Designing a nanobody against a Coriobacteriales DUF3783 protein

A tryptophan on a surface loop was the most distinctive residue of the site, with an isoleucine nearby, a short strand alongside and helices bearing charged side chains. The target was a DUF3783 domain-containing protein from Coriobacteriales, and the binder was a nanobody. Every structure and outcome here was predicted by computation, and none came from an experiment.

Target sequence: MPCAVLWGLPSDGEKGASVRAILHDMGVVTRTVTPEHLGDTAGACARLAGFRPAPMPYTGPSPECEEFVLLCGLSDAQVDEYLEKSREAGCVVPHKALLTKINRTWPLNLLMKAVVEEHERLN

Starting nanobody: QVQLQESGGGLVQAGGSLRLSCAASGNISNIYSMGWYRQAPGKEREFVASILRSGSTIYADSVKGRFTISRDNAKNTVYLQMNSLKPEDTAVYYCAVGLKGDRRSFGSKDYWGQGTQVTVSS

Predicted starting complex, target first:
Amino acid sequence: MPCAVLWGLPSDGEKGASVRAILHDMGVVTRTVTPEHLGDTAGACARLAGFRPAPMPYTGPSPECEEFVLLCGLSDAQVDEYLEKSREAGCVVPHKALLTKINRTWPLNLLMKAVVEEHERLN
Amino acid sequence: QVQLQESGGGLVQAGGSLRLSCAASGNISNIYSMGWYRQAPGKEREFVASILRSGSTIYADSVKGRFTISRDNAKNTVYLQMNSLKPEDTAVYYCAVGLKGDRRSFGSKDYWGQGTQVTVSS
């Protein structure tokens, strides 16, 4: 089932609500990550079978990115649709990733760090 | 494409050590992570360790303090030093590399090695 893991995009904020509206209209379930769960694996945040939350709350540094979107189980066409609709609606989230067999095993905070580093290197 | 060459597996007694190596070649400029996964018979493939372009390291709890991941950027090679080996560490160990995606789908593209057998006897 396709889902999106969201950080820094509260549902009661204009941008967070816009991102969710686009995703929900596409049949994508949204999941909000809170600071204590930033140490869970990306797979656990996406609630993949066999992935469990970390036993202890996250106590590390806040992510450098203020907003983050992790897209899970979307087809290439669905990813393209999300990107286009978010641009048209003015709610682009620059730090975003697709869930893979490698990165689903990483703590979410470290996946975010990797995305920030690659985004800066490309821009 | 990326080619991965693993080496260093073998048979070792419990409490012993092994060092795994994985050399990456081909289109390697886009590698943002290198790491190790393992699969024991009848079990799913599980994460062992990764090292990011920044030098940050990530370890599974079951190996923390016993295993050390490192890389030689000049050789595009990742190493896994495995100390205090236990029978539970017996598995096929796979090298894995993540490449950056294109601009439309930020994230990683994965490449996997063929695996190397590590057997730890009692």
């Amino acid at each position: 089932m396709p889902c999106a893991v969201l950080w820094g995009l509260p549902s009661d904020g204009e941008k967070g609500a816009s991102v969710r509206a686009i995703l929900h209209d596409m049949g994508v379930v949204t999941r909000t990550v809170t600071p204590e769960h930033l140490g869970d694996t990306a797979g656990a945040c996406a609630r993949l079978a066999g992935f469990r939350p970390a036993p202890m709350p996250y106590t590390g540094p806040s992510p450098e990115c203020e907003e983050f979107v992790l897209l899970c189980g979307l087809s290439d066409a669905q990813v393209d649709e999300y990107l286009e609709k978010s641009r048209e609606a003015g709610c682009v989230v620059p730090h975003k990733a697709l869930l893979t067999k490698i990165n689903r095993t990483w703590p979410l905070n470290l996946l975010m760090k990797a995305v920030v580093e690659e985004h800066e290197r490309l821009n | 494409q990326v080619q991965l060459q693993e080496s260093g597996g073998g048979l070792v007694q419990a409490g012993g050590s092994l060092r795994l190596s994985c050399a990456a070649s081909g289109n390697i400029s886009n590698i943002y992570s290198m790491g190790w996964y393992r699969q024991a018979p009848g079990k799913e493939r599980e994460f062992v360790a990764s090292i990011l372009r920044s030098g940050s390291t990530i370890y599974a709890d079951s190996v923390k303090g016993r295993f050390t991941i490192s890389r030689d950027n000049a050789k595009n090679t990742v190493y896994l030093q495995m100390n205090s080996l236990k029978p539970e560490d017996t598995a096929v160990y796979y090298c894995a590399v993540g490449l950056k995606g294109d601009r439309r789908s930020f994230g990683s593209k994965d490449y996997w090695g063929q695996g190397t057998q590590v057997t730890v006897s009692s």

Residues are numbered sequentially along each chain, not by an antibody scheme. In the starting model, the binder's Tyr32 and Ser33 in CDR1 and Leu52 and Ile58 in CDR2 surrounded target Trp106. Binder Tyr37, Ala96, Asp110 and Trp112 gathered around target Ile102, and binder Arg53 formed a salt bridge with target Glu118. Each variant was built on the best design so far, called the template.

Variant 1 changed binder Ser29 to Gly in CDR1, and Arg104 to Lys and Phe106 to Gly in CDR3. Ser29 had no stable contact, Arg104 grazed target Val79, Asp80 and Leu83, and Phe106 shared a backbone hydrogen bond with target Leu98. The variant scored far below the template, and no reliable complex was predicted. Glycine can make the same backbone bond, but its flexibility may have loosened the loop. No single mutation could be blamed.

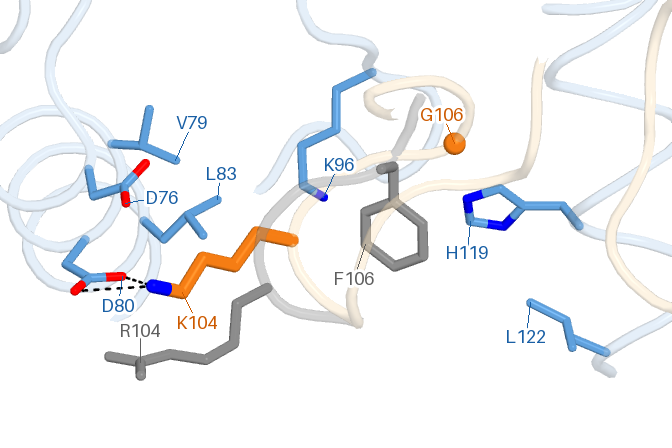
Binder Phe106 to Gly and Arg104 to Lys near target Val79, Asp80, Leu83 and Lys96, with old side chains gray, new ones orange and target residues blue. Only one of the repeated predictions is pictured each time, with dashes for its possible hydrogen bonds; the text follows the consensus of the predictions, so the two can differ.

Variant 2 made three CDR3 mutations: Ser105 to Asp, Phe106 to Thr and Ser108 to Pro. Ser105 had rested against target Leu98, the backbone partner of Phe106, and Ser108 had brushed target Thr100. The combination was computed to be strongly unfavorable, and the binder could not be placed with confidence. A charge beside a leucine, the loss of a large hydrophobic group or proline's restricted backbone could each have disturbed pairing with the target strand.

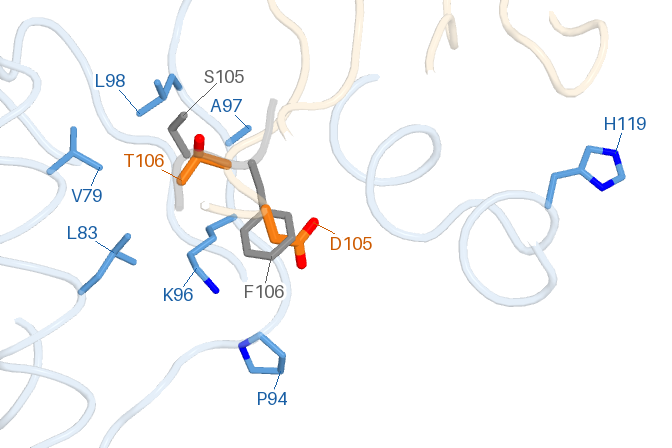
Binder Phe106 to Thr and Ser105 to Asp beside target Lys96, Ala97 and Leu98.

In variant 3, Ser50 to Arg and Leu52 to Met in CDR2 accompanied Gly107 to Leu in CDR3. Leu52 had packed against target Trp106, which Ser50 just reached, and Gly107 had lightly touched target Leu98. This design scored well below the template and had no dependable binding geometry. Crowding was a plausible cause, since two very small residues at the interface had become large.

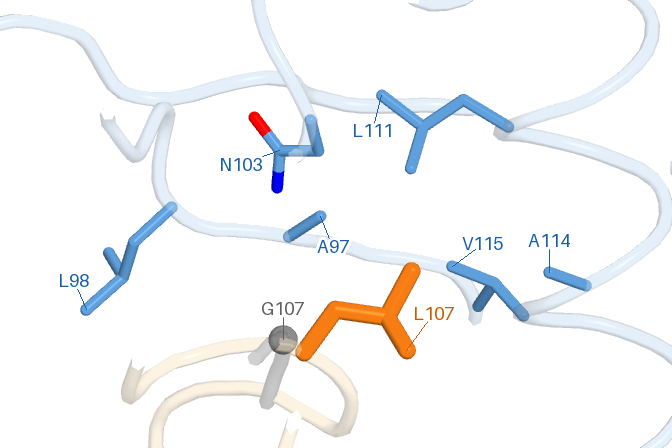
Binder Gly107 to Leu among target Ala97, Leu98, Asn103 and Leu111.

Variant 4 paired Ser33 to Thr in CDR1 with Asp110 to Leu in CDR3. Ser33 had lain against target Trp106, while Asp110 had hydrogen-bonded to target Thr100 and to the backbone of Lys101 and Ile102. The pair was computed to be highly unfavorable, leaving the arrangement of the complex uncertain. A leucine side chain cannot accept hydrogen bonds from that target loop, although threonine's extra methyl group may also have mattered.

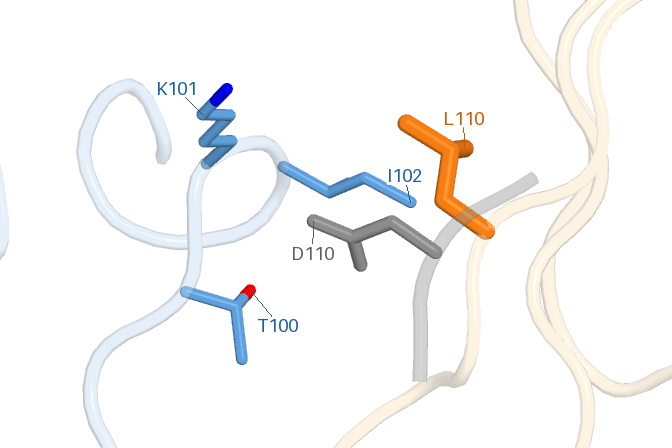
Binder Asp110 to Leu next to target Thr100, Lys101 and Ile102.

Variant 5 carried only Tyr32 to Phe, removing the hydroxyl from a CDR1 ring that touched target Trp106 and Glu118. It scored below the template. Phe32 kept the tryptophan contact but lost the glutamate. Farther away, binder Phe106 lost its backbone bond to target Leu98, and binder Trp112 left target Ile102. A polar tip at position 32 may therefore have helped to seat the binder.

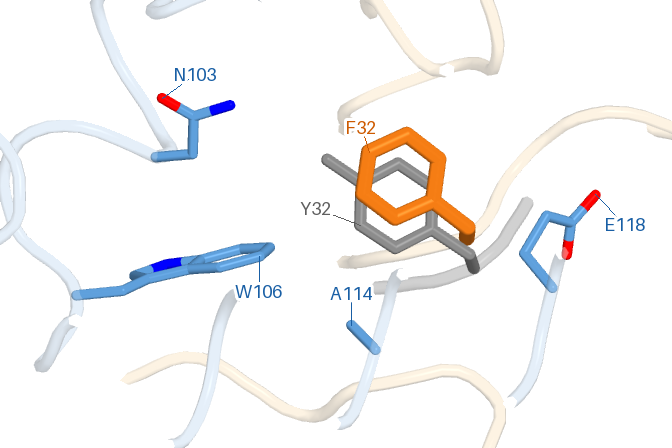
Binder Tyr32 to Phe with target Asn103, Trp106, Ala114 and Glu118.

Variant 6 changed Phe106 to Leu in CDR3, where the old residue's only steady contact was its backbone bond to target Leu98. The mutation was computed to be favorable, and this design became the template. Leu106 hydrogen-bonded backbone to backbone with both target Lys96 and Leu98, and it packed against target Ala97, Ala114, Val115 and Glu118. Binder Tyr32 also gained a hydrogen bond to target Asn103. Leucine probably fitted between strand and helix better than the rigid ring had, while supplying hydrophobic bulk that glycine and threonine lacked.

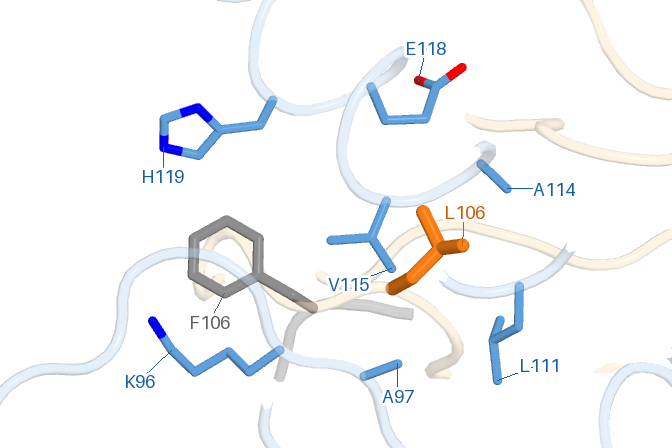
Binder Phe106 to Leu among target Lys96, Ala97, Ala114, Val115 and Glu118.

Variant 7 introduced Gly98 to Asn in CDR3, at a residue in faint contact with target Ile102. It scored far below the template. Asn98 packed against Ile102, and binder Leu106 added contact with target Lys96. However, binder Tyr32 lost its bond to target Asn103, and binder Ser50 and Arg53 lost their packing against target Trp106 and Glu118, respectively. The amide may have unsettled its neighbors without earning a hydrogen bond to the target in return.

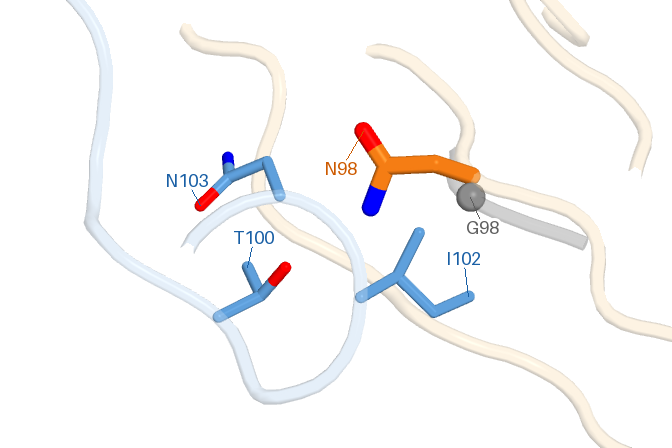
Binder Gly98 to Asn near target Thr100, Ile102 and Asn103.

Variant 8 changed Ser54 to Phe in CDR2, where the serine had hydrogen-bonded to target Glu117. The design scored above the template and replaced it. The ring lay against target Glu117 and Arg121, and binder Arg53 no longer sat close to the like charge of Arg121, though binder Leu106 lost contact with target Ala97. Long charged side chains have hydrocarbon stems, and covering these may have helped, as may the reduced repulsion.

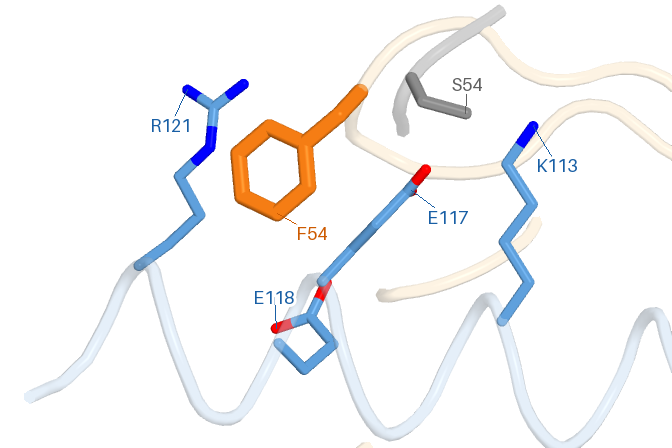
Binder Ser54 to Phe beside target Lys113, Glu117, Glu118 and Arg121.

Variant 9 combined Ser50 to Phe in CDR2 with Lys100 to His and Gly107 to Tyr in CDR3. In the template, Ser50 hydrogen-bonded to target Trp106, Lys100 leaned on target Glu118 and Leu122, and Gly107 skimmed target Leu98, Thr100 and Asn103. These mutations were computed to be very unfavorable, and no convincing complex emerged. The new rings may have lacked room, particularly beside the tryptophan, but their effects could not be separated.

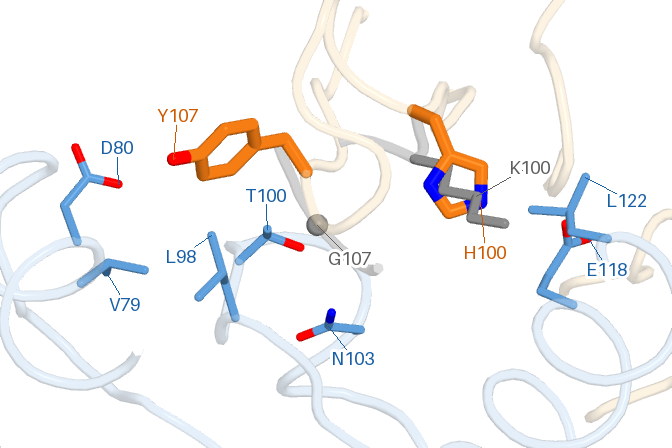
Binder Gly107 to Tyr and Lys100 to His, laid onto the earlier design's pose, with target Leu98, Thr100, Asn103, Glu118 and Leu122.

Variant 10 joined Tyr32 to Leu in CDR1 with Phe54 to Asp in CDR2. Tyr32 had bonded to target Asn103 and touched Trp106 and Glu118, while Phe54 had covered target Glu117 and Arg121. The result scored far below the template, with no trustworthy placement of the binder. Leucine removed a polar group and aspartate brought negative charge toward the target's glutamates, and either could have contributed.

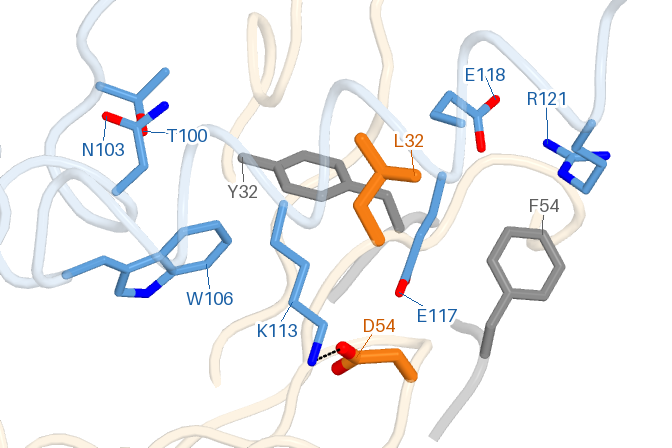
Binder Phe54 to Asp and Tyr32 to Leu with target Asn103, Trp106, Glu117, Glu118 and Arg121.

Variant 11 altered all three CDRs, with Tyr32 to Gln, Phe54 to Leu and Gly98 to Glu. Tyr32 had contacted target Asn103, Trp106 and Glu118, Phe54 had rested on target Glu117 and Arg121, and Gly98 had scarcely reached target Ile102. The set was computed to be favorable, and all three mutations entered the template.

The binder shifted on the target. Gln32 had no stable contact, while Leu54 packed against target Glu118, Arg121 and Leu122 and bonded to Glu118 through its backbone. Glu98 touched target Ile102 and hydrogen-bonded to target Thr100. In the framework, Tyr37 exchanged its bonds to target Ile102 and Thr105 for one to Trp106. Glutamate at position 98 may have reached a partner that the shorter asparagine had missed, but the gain belonged to the combination and its new pose.

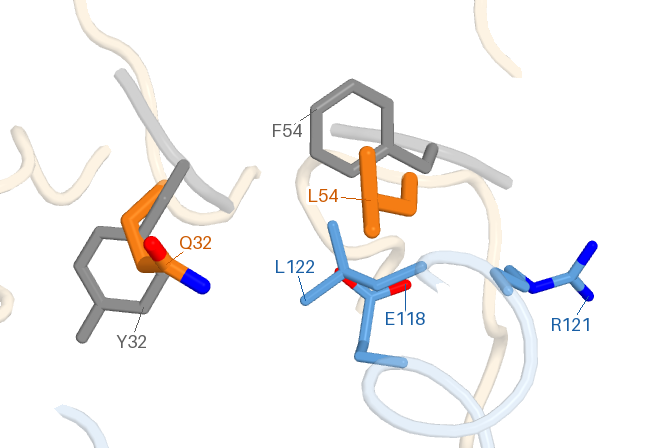
Binder Phe54 to Leu and Tyr32 to Gln, with the old binder laid onto the new pose, near target Glu118, Arg121 and Leu122.

Variant 12 changed Leu54 to Phe in CDR2 and Gly107 to Arg in CDR3. Leu54 had engaged target Glu118, Arg121 and Leu122, and Gly107 had only grazed target Thr100. This variant scored above the template, and both mutations were carried forward.

The pose moved again. Arg107 formed salt bridges with target Asp76 and Asp80 and a hydrogen bond to the Asp76 backbone, while Phe54 covered target Arg121 and Leu122. Target Glu118 lost its contacts with binder positions 52, 54 and 56 but gained a hydrogen bond from binder Gln32 and a salt bridge from Arg53. Charge pairing offered a likely reason, since the leucine and tyrosine tried at position 107 could not have supplied it, although the arginine was not tested alone.

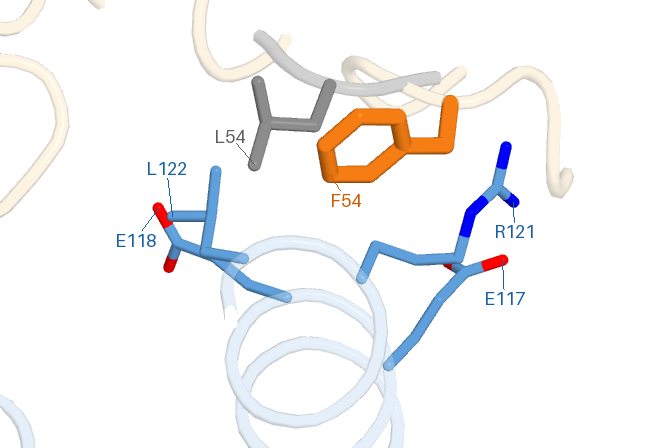
Binder Leu54 to Phe beside target Glu117, Glu118, Arg121 and Leu122.

Variant 13 made Phe54 to Asp by itself, replacing the CDR2 ring that lay over target Arg121 and Leu122. It was computed to be unfavorable. The binder shifted, and Asp54 formed a salt bridge with target Lys113. Binder Arg53 came close to the positive charge of target Arg121, and binder Gln32 and Tyr37 lost their respective hydrogen bonds to target Glu118 and Trp106. The new ion pair apparently did not repay the lost packing and the rearrangement.

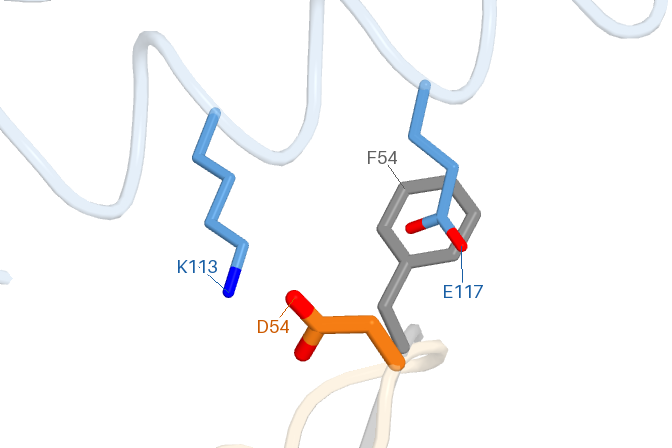
Binder Phe54 to Asp, with the old binder laid onto the new pose, near target Lys113 and Glu117.

Variant 14 changed Asn30 to Gly at a CDR1 position with no lasting target contact. It scored about level with the template, which was retained. Glycine made no steady contact either, consistent with a position outside the interface. Some contacts elsewhere disappeared at no evident cost, including the salt bridge between binder Arg53 and target Glu118.

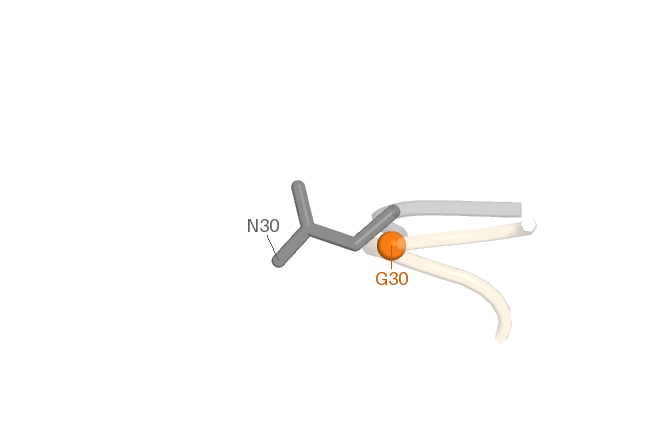
Binder Asn30 to Gly, with no target residue close enough to be drawn.

Variant 15 changed Ser50 to Leu in CDR2, where the serine now only brushed target Trp106. The design scored far below the template. Leu50 packed against the tryptophan, but binder Ile58 lost its own contact with that ring. This exchange alone hardly explained so large a drop. Together with the arginine and phenylalanine variants, however, it suggested that position 50 had little room for bulk.

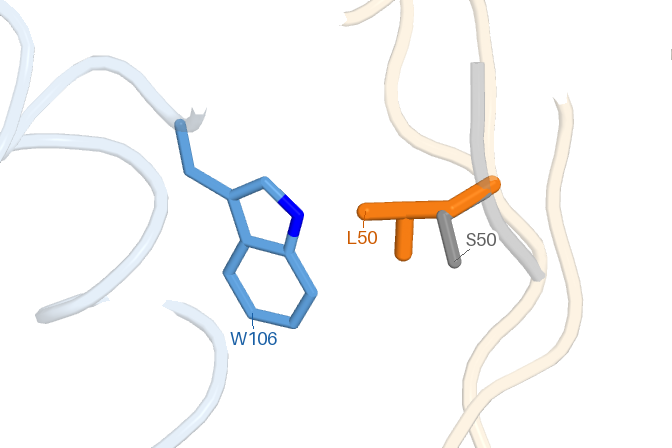
Binder Ser50 to Leu next to target Trp106.

The best design overall was variant 12, which scored far above the starting nanobody and had a confidently predicted interface. It differed from the start by Tyr32 to Gln, Ser54 to Phe, Gly98 to Glu, Phe106 to Leu and Gly107 to Arg.

Final nanobody: QVQLQESGGGLVQAGGSLRLSCAASGNISNIQSMGWYRQAPGKEREFVASILRFGSTIYADSVKGRFTISRDNAKNTVYLQMNSLKPEDTAVYYCAVELKGDRRSLRSKDYWGQGTQVTVSS

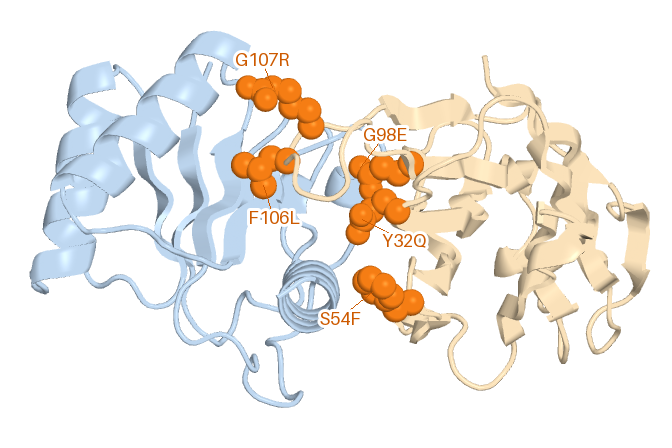
The whole final complex, with the target pale blue, the binder pale orange and the side chains that differ from the start as orange spheres.

The predictions favored a binder that enclosed the target's loop, with binder Ser33, Tyr37, Phe47, Leu52 and Ile58 around target Trp106, and binder Tyr37, Ala96, Glu98, Asp110 and Trp112 around target Ile102. Beyond that core, single mutations supported leucine at binder position 106, against the target strand, and a hydrophobic side chain such as phenylalanine at 54, over the helix carrying target Arg121. With support only from combinations, the predictions also favored arginine at binder position 107 facing target Asp76 and Asp80, glutamate at 98 reaching target Thr100, and a polar-tipped residue at 32.

They disfavored bulk at binder position 50, aspartate at 54, asparagine at 98 and a purely nonpolar residue at 32. Less certainly, because these came with other mutations, they also argued against glycine or threonine at 106 and leucine in place of Asp110. An added contact was not enough to improve predicted binding, which also depended on how the rest of the interface settled around it.